# Mutating a nanobody against a multi-sensor hybrid histidine kinase

The nanobody covers a mostly helical surface of its target, a multi-sensor hybrid histidine kinase from Pseudomonadota, where hydrophobic side chains lie among acidic and polar ones. All structures and effects here come from computer modelling and may differ from real binding.

Target sequence, possibly a single domain: MSDADLNLLPLIDDEVIVELRDVMEDGFAELINIFLQDLPVQIEQLQGAIAQGNADDLYRVAHKLKSGCGSIGAPRLTELVRRLEQAGRQKTLEGAVELLRQAETVAGETVAGLQAQLN

Starting nanobody: EVQLVESGGGLVQPGGSLRLSCAASGGESDDSIIGWFRQAPGKEREFVAAILDFSGITAYADSVKGRFTISADNSKNTAYLQMNSLKPEDTAVYYCAKIGYGRPIDWGQGTLVTVSS

The two are predicted to dock like this:
């Protein structure tokens, strides 16, 4: 998927958010807040894996983060993390620094979108 | 298609403990939120606890924090709810649910927990 195709994915999947809110009730805000607290830690681990050239760690961290992003309704971030996961799985770290930079930018936008859901 | 089977319910005295299990089969085993919910007689179903499968992020309802612990064993595709310091107010049918991106919520059949003297 090209960078142009990435921008066609929404930052926040409103249908996922509505369903999560309905099901989780008072647990919704806690789930979102814990995800938001964990996200920068996971991004730091991705950076570390790329800096060390550790493709196995890149795969493991990206796989975990992809699952969290998808389940919380962040499809654009999910796709970038999926690409990082694939780079780790294929043991090809070429371009992973740029993918991470894009993921950091989209993560910031996603954080703002999720915080808005807590009001 | 996902099937969820709860087990571990029963009768326990106040202050006691139970461990519930939710075994999942079918579907994507690693890309979901697994949650526990409960419904007491005459009340609406309420959230109890949730875990994001591989990330380990957990959330709890205020009424159970410090007493209940959710966990998952990915090798067995099973989630657990450890319930300690049980109170009569915890009496309910407990359901597990699997919440996946882009699909309807899958619900189990429920397991009854009764906390009574």
């Amino acid at each position: 998927m090209s960078d142009a195709d990435l921008n066609l994915l929404p930052l926040i999947d409103d249908e996922v958010i509505v369903e999560l809110r309905d099901v989780m009730e008072d647990g919704f805000a806690e789930l979102i807040n814990i995800f938001l607290q964990d996200l920068p830690v996971q991004i730091e681990q991705l950076q570390g894996a790329i800096a060390q050239g550790n493709a196995d760690d890149l795969y493991r961290v990206a796989h975990k983060l992809k699952s969290g992003c998808g389940s919380i309704g962040a499809p654009r971030l999910t796709e970038l993390v999926r690409r990082l996961e694939q780079a780790g799985r294929q043991k090809t770290l070429e371009g992973a620094v740029e993918l991470l930079r894009q993921a950091e930018t989209v993560a910031g936008e996603t954080v703002a979108g999720l915080q808005a859901q807590l009001n | 298609e996902v099937q969820l089977v709860e087990s571990g319910g029963g009768l326990v005295q106040p202050g006691g403990s139970l461990r519930l299990s939710c075994a999942a089969s079918g579907g994507e085993s690693d890309d979901s939120i697994i949650g526990w919910f409960r419904q007491a007689p005459g009340k609406e179903r309420e959230f109890v606890a949730a875990i994001l499968d591989f990330s380990g992020i957990t959330a709890y309802a205020d009424s159970v924090k410090g007493r209940f612990t959710i966990s998952a064993d990915n090798s067995k595709n099973t989630a657990y709810l450890q319930m300690n310091s049980l109170k009569p107010e915890d009496t309910a049918v407990y359901y597990c649910a699997k919440i996946g991106y882009g699909r309807p919520i899958d619900w189990g059949q429920g397991t009854l927990v009764t906390v009574s003297s």

Residues are numbered sequentially along each chain, not by an antibody scheme. Mutations are always in the binder, and each design is compared with the parent sequence, the best one so far.

## I33Q, I99W and P104H

Binder Ile33 rests against target Ser71, Ile99 meets target Val23, and Pro104 has no steady partner. What happens with glutamine, tryptophan and histidine in their places?

Prediction: Affinity is lower, so the parent sequence stays. Trp99 reaches target Glu19, Val23 and Met24, but Gln33 only grazes Ser71 and binder Ile57 loses target Asp38. The larger ring may disturb the fit, though no mutation is isolated.

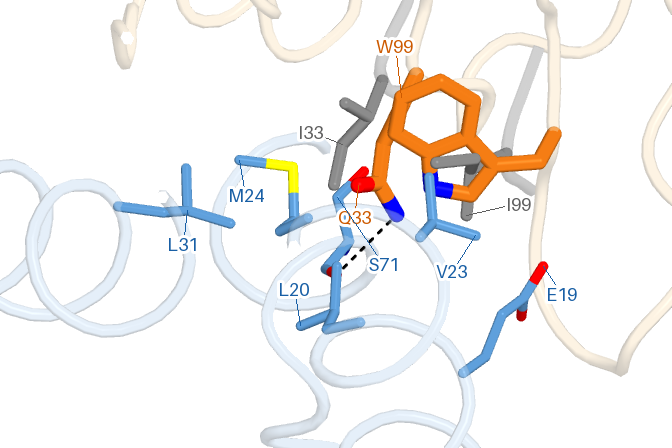
I99W and I33Q near target Val23, Met24 and Ser71, with old side chains gray, new ones orange and target residues blue. Only one of the repeated predictions is pictured each time, with dashes for its possible hydrogen bonds; the text counts only contacts that most of the models share.

## A59R

Ala59 in CDR2 lies against target Glu30 and Leu31. How does arginine fare here?

Prediction: Affinity is far lower, and the model cannot place the binder reliably. Although arginine could pair with glutamate, this spot probably lacks room for it.

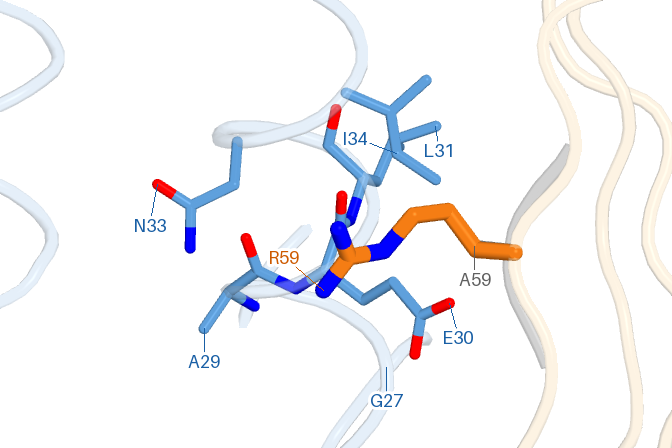
A59R overlaid on the earlier pose, near target Glu30 and Leu31.

## A50W and F54L

In CDR2, Ala50 touches target Met24, while Phe54 brushes target His63 and Lys64. What follows from enlarging the first and shrinking the second?

Prediction: The design has much lower affinity and no dependable binding geometry. Tryptophan may crowd Met24, but the leucine could also contribute.

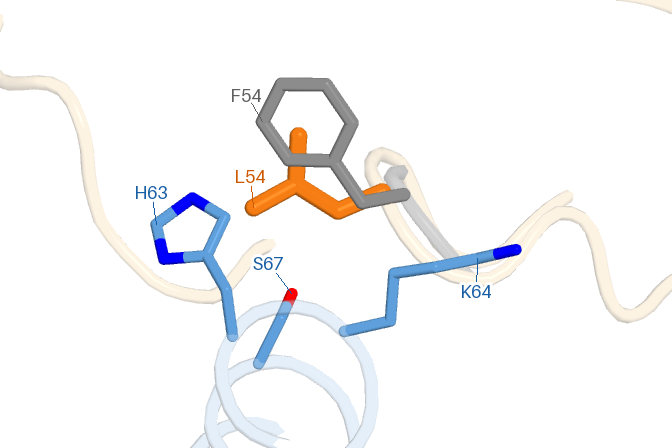
F54L beside target His63, Lys64 and Ser67.

## L52Y, I57L and T58I

Binder Leu52 contacts target Leu31 and Gly68, Ile57 covers target Ile34, Phe35 and Asp38, and Thr58 skims Ile34. What does reshaping this CDR2 stretch do?

Prediction: It lowers affinity. Tyr52 trades Gly68 for Ile34, Leu57 loses Phe35, and Ile58 makes only light contact. Binder Ala50 also leaves target Met24, suggesting a poorer fit to the hydrophobic surface.

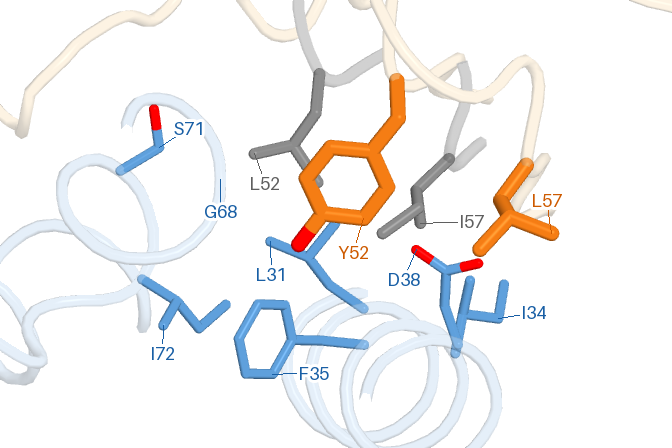
L52Y and I57L near target Leu31, Ile34 and Phe35.

## R103G

Arg103 in CDR3 makes glancing contact with target Glu19. What if its side chain is removed?

Prediction: Affinity is higher, and R103G enters the parent sequence. Gly103 still only grazes Glu19, but binder Ile99 gains target Leu20 and Met24. A smaller, more flexible residue probably lets the loop settle closer.

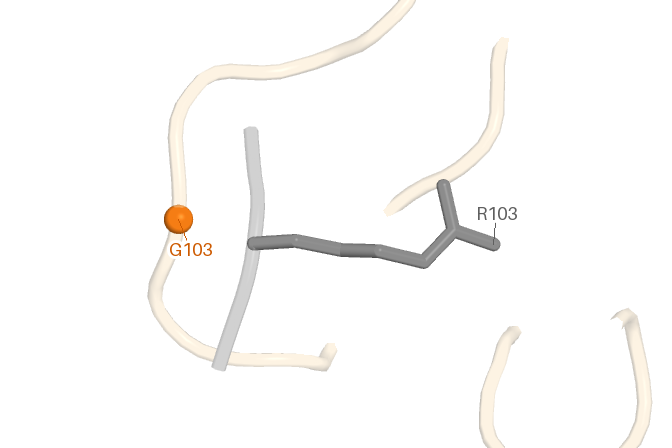
R103G, with no target residue close enough to draw.

## S32V

Ser32 in CDR1 forms a backbone hydrogen bond with target Ser71. How does valine compare?

Prediction: Lower affinity results. Val32 sits against target Ser67 and Gly68, and the binder shifts, gaining some contacts but losing those of its Ile33 with target Leu20 and its Ile57 with target Phe35. A branched hydrophobic group may suit this polar spot poorly.

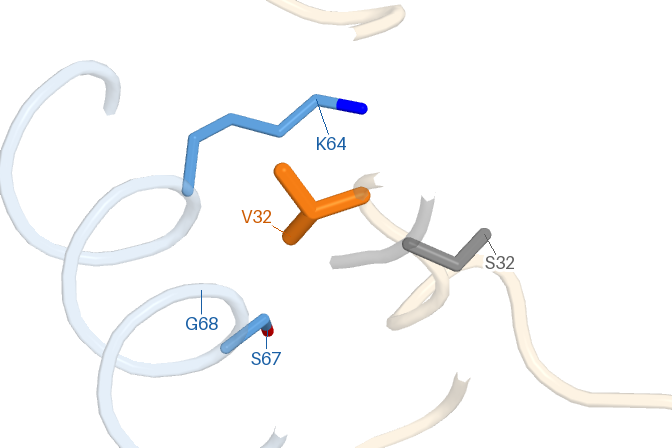
S32V near target Ser67 and Gly68, with the old binder overlaid on the new pose.

## D53S and T58S

Binder Asp53 has no lasting target contact, and Thr58 lightly touches target Glu30 and Ile34. What if both become serine?

Prediction: This design has lower affinity. Ser53 remains without a partner, Ser58 skims Ile34, and binder Ile99 loses target Leu20. The contacts at the mutated sites offer little explanation.

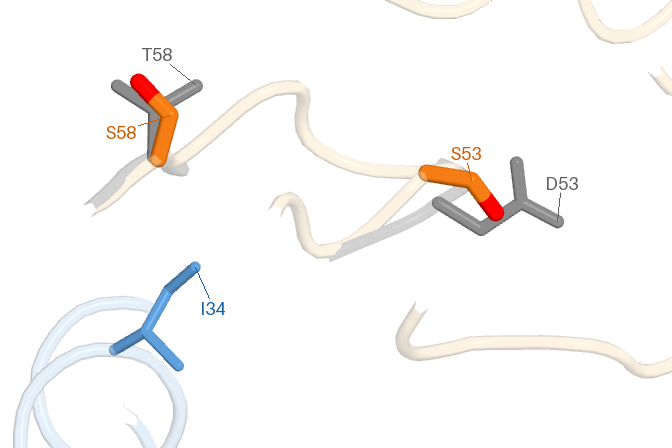
T58S and D53S with target Ile34, the old binder overlaid on the new pose.

## E28T, D31F and S32A

In CDR1, Glu28 has no steady partner, Asp31 brushes target Ser67 and Ser71, and Ser32 makes its backbone bond with Ser71. How does a less polar loop perform?

Prediction: Affinity comes out lower. Thr28 and Phe31 find no partner, Ala32 keeps only faint contact, and binder Asp30 loses its backbone bond with Ser67. The loop seems to give up hydrogen bonds without gaining packing.

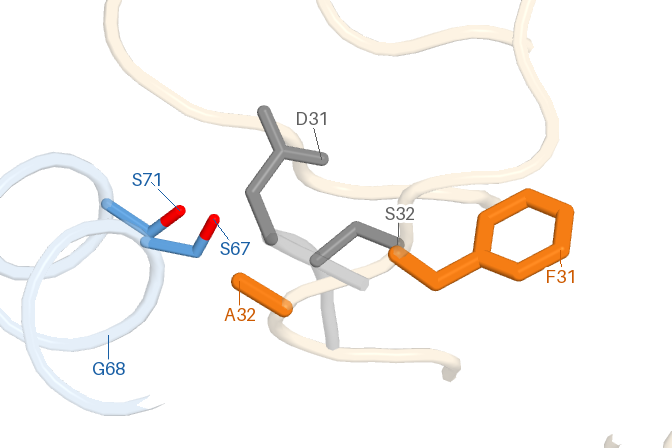
D31F and S32A near target Ser67 and Ser71, with the old binder overlaid on the new pose.

## D30K, I57Y and I99F

Binder Asp30 has a backbone bond with target Ser67, Ile57 meets target Ile34 and Phe35, and Ile99 covers target Leu20, Val23 and Met24. What do a charge reversal and two aromatic rings bring?

Prediction: Affinity is about the same, and the parent sequence is retained. Tyr57 adds a hydrogen bond to target Asp38, Phe99 keeps the same partners, and Lys30 disengages. Gains and losses may cancel.

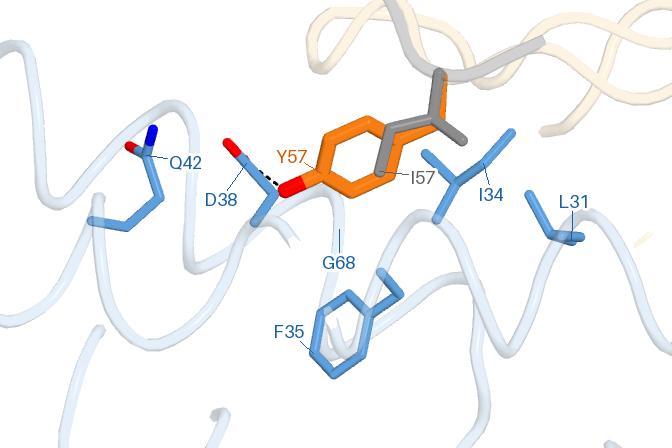
I57Y near target Ile34, Phe35 and Asp38.

## I33L, A50D and I57V

Binder Ile33 touches target Leu20 and Ser71, Ala50 now just grazes target Met24, and Ile57 lies on target Ile34 and Phe35. What comes of two conservative swaps and a new charge?

Prediction: Affinity is far lower, and the binder's placement becomes uncertain. Burying aspartate beside methionine is a plausible cause, though it is not tested alone.

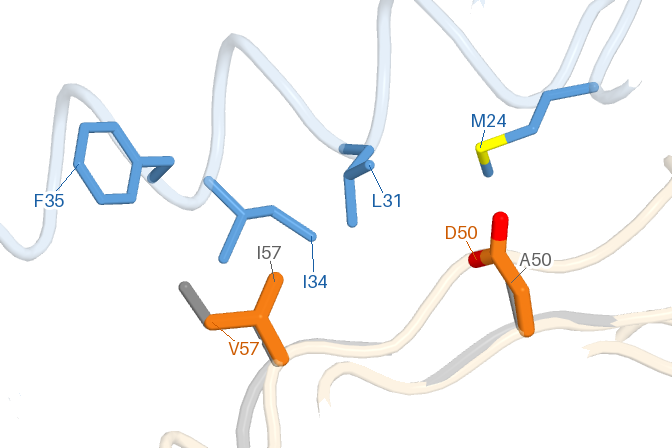
I57V and A50D overlaid on the earlier pose, near target Met24, Ile34 and Phe35.

## D30E, Y101D and I105T

Binder Asp30 bonds with target Ser67 through the backbone. In CDR3, Tyr101 skims target Val16 and Glu19, and Ile105 skims Glu19 and Val23. What if the acid lengthens and CDR3 becomes more polar?

Prediction: Affinity is higher, and all three mutations carry forward. Binder Glu30 brushes target His63, Thr105 keeps the same light contacts, and Asp101 forms a backbone hydrogen bond with Glu19 despite their like charges. Shedding underused hydrophobic groups may help, but credit cannot be divided.

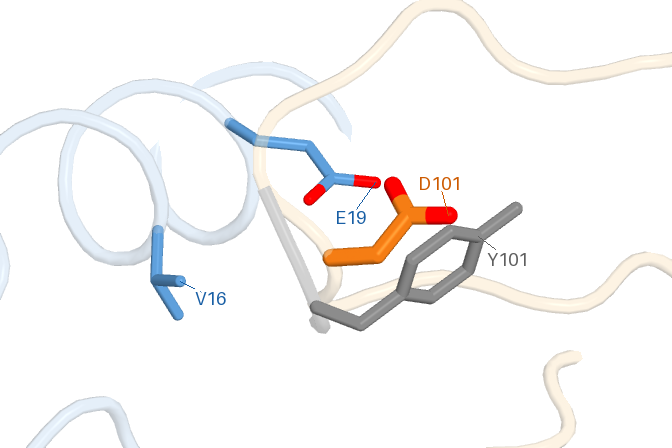
Y101D near target Val16 and Glu19.

## F54Y and P104R

Binder Phe54 now rests on target His63, while Pro104 has no steady partner. How do tyrosine and arginine fare?

Prediction: Higher affinity makes this the new parent sequence. The binder shifts, and Tyr54 hydrogen-bonds to target Asp38 while lying against Gln42, Lys64 and Gly68. Binder Glu30 gains a hydrogen bond to His63. Tyrosine's hydroxyl suits this polar edge, though Arg104, still without a partner, could contribute by reshaping CDR3.

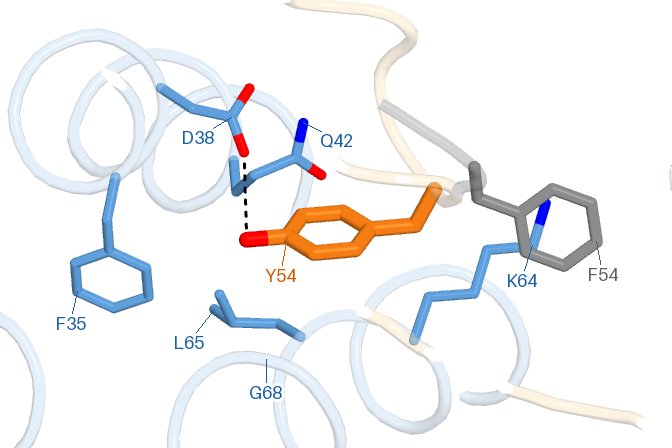
F54Y near target Asp38, Gln42 and Lys64, with the old binder overlaid on the new pose.

## I57A

Binder Ile57 now spans target Ile34, Gln37 and Asp38. What does trimming it to alanine do?

Prediction: Affinity is essentially unchanged, and the parent sequence keeps Ile57. Ala57 retains only Asp38, and binder Tyr54 loses its hydrogen bond to that residue. These contacts appear dispensable in this design.

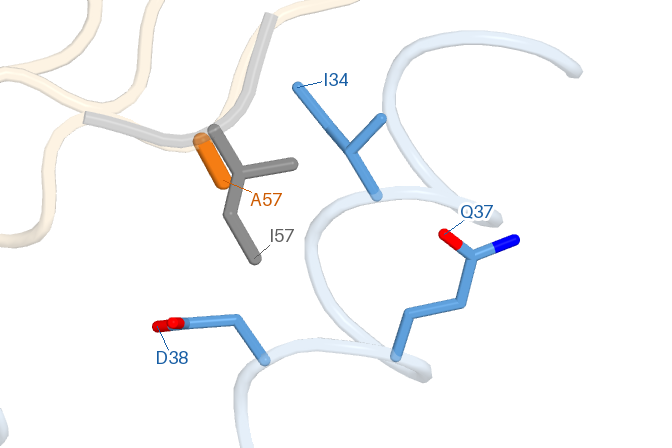
I57A near target Ile34, Gln37 and Asp38.

## T58S

Binder Thr58 only skims target Ile34. What does serine do on its own?

Prediction: Affinity is higher, and T58S is kept. Ser58 makes the same faint contact, so the interface does not explain the gain. Its earlier pairing with D53S fared differently, perhaps because of that mutation or the different parent sequence.

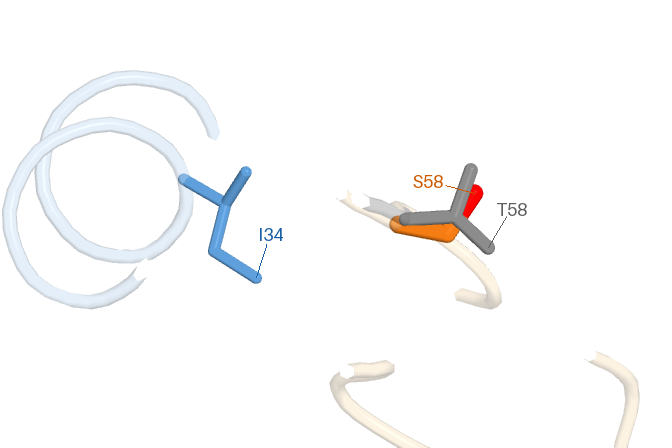
T58S beside target Ile34.

## T105V

Thr105 in CDR3 now sits against target Val23. What if a methyl replaces its hydroxyl?

Prediction: Affinity is much lower. Val105 still meets Val23, while binder Ile99 loses target Leu20. The two side chains are similar in shape, so the hydroxyl may support the loop's conformation, although the contacts hardly explain so large an effect.

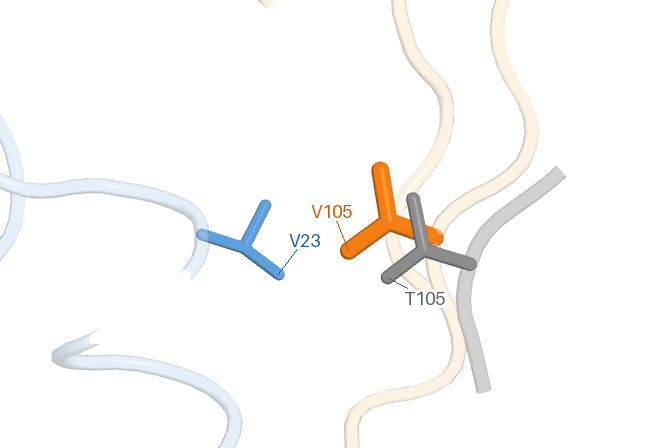
T105V beside target Val23.

## G103F

Binder Gly103 lightly touches target Val16, Glu19, Gly70 and Ser71. How does phenylalanine perform here?

Prediction: The design has lower affinity. Phe103 lies against Val16 and Glu19, but binder Gly102 loses its backbone bond with target Gly70, and binder Tyr54 its bond to target Asp38. As with arginine, bulk here probably keeps CDR3 from settling.

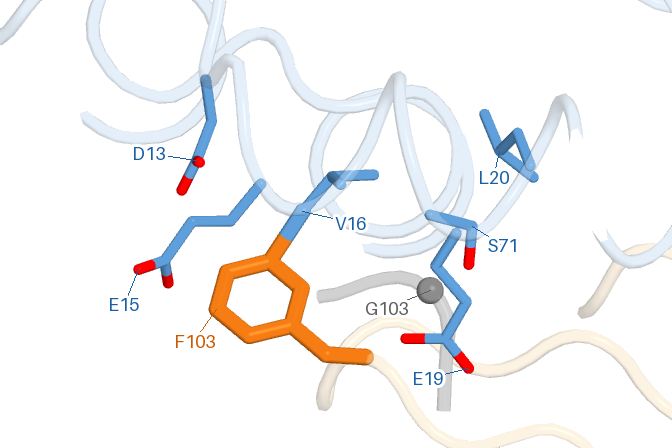
G103F near target Val16, Glu19 and Leu20.

## I33A, Y54G and S55K

Binder Ile33 contacts target Leu31 and Ser71. Tyr54 rests against target Gln42 and Lys64 and, like binder Ser55, hydrogen-bonds to target Asp38. What follows from two truncations and a lysine?

Prediction: Affinity ends up far lower. Lys55 forms a salt bridge with Asp38, but Gly54 disengages, Ala33 keeps only faint contacts, and the binder shifts. The ion pair probably cannot offset the lost packing.

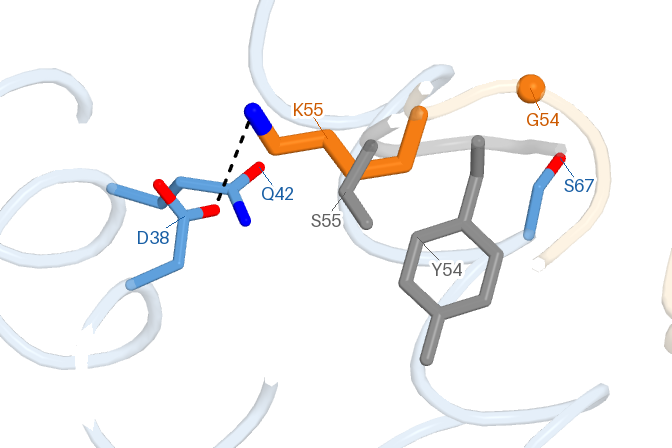
Y54G and S55K near target Asp38 and Gln42, with the old binder overlaid on the new pose.

## What the predictions favor

The best design carries D30E, F54Y, T58S, Y101D, R103G, P104R and I105T. Its predicted affinity is far higher than the starting nanobody's, and its interface is modelled with confidence.

Final sequence: EVQLVESGGGLVQPGGSLRLSCAASGGESEDSIIGWFRQAPGKEREFVAAILDYSGISAYADSVKGRFTISADNSKNTAYLQMNSLKPEDTAVYYCAKIGDGGRTDWGQGTLVTVSS

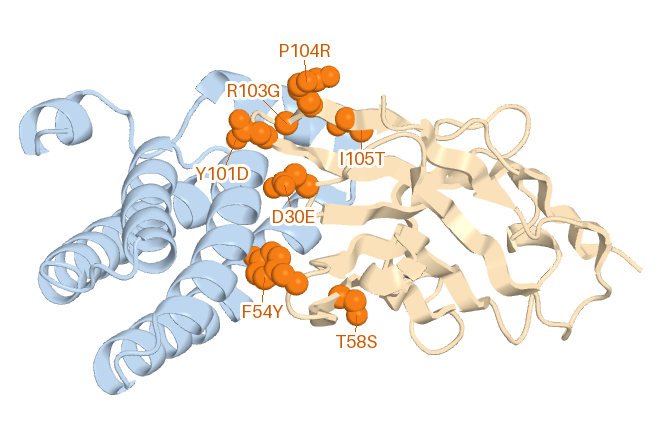
The final complex, with the target pale blue, the binder pale orange and side chains that differ from the start as orange spheres.

The predictions favor hydrophobic cover for target Leu20, Val23, Met24, Leu31 and Ile34, supplied by binder Ile33, Leu52 and Ile99 and framework Phe37, Phe47 and Trp107. At the edges they favor polar partners: binder Tyr54 and Ser55 for target Asp38, binder Glu30 for target His63, and framework Arg45 for target Glu25. The CDR3 backbone hydrogen-bonds with target Gly70 and Ser71.

Among the residues tried, the binder does best with glycine at 103, threonine at 105 and serine at 32, and in the final context serine at 58. Position 57 tolerates trimming. The model argues against arginine at 59, bulk at 103 and valine at 105. Less certainly, because other mutations accompany them, it disfavors bulk or charge at 50 and stripping the side chains from 33 and 54.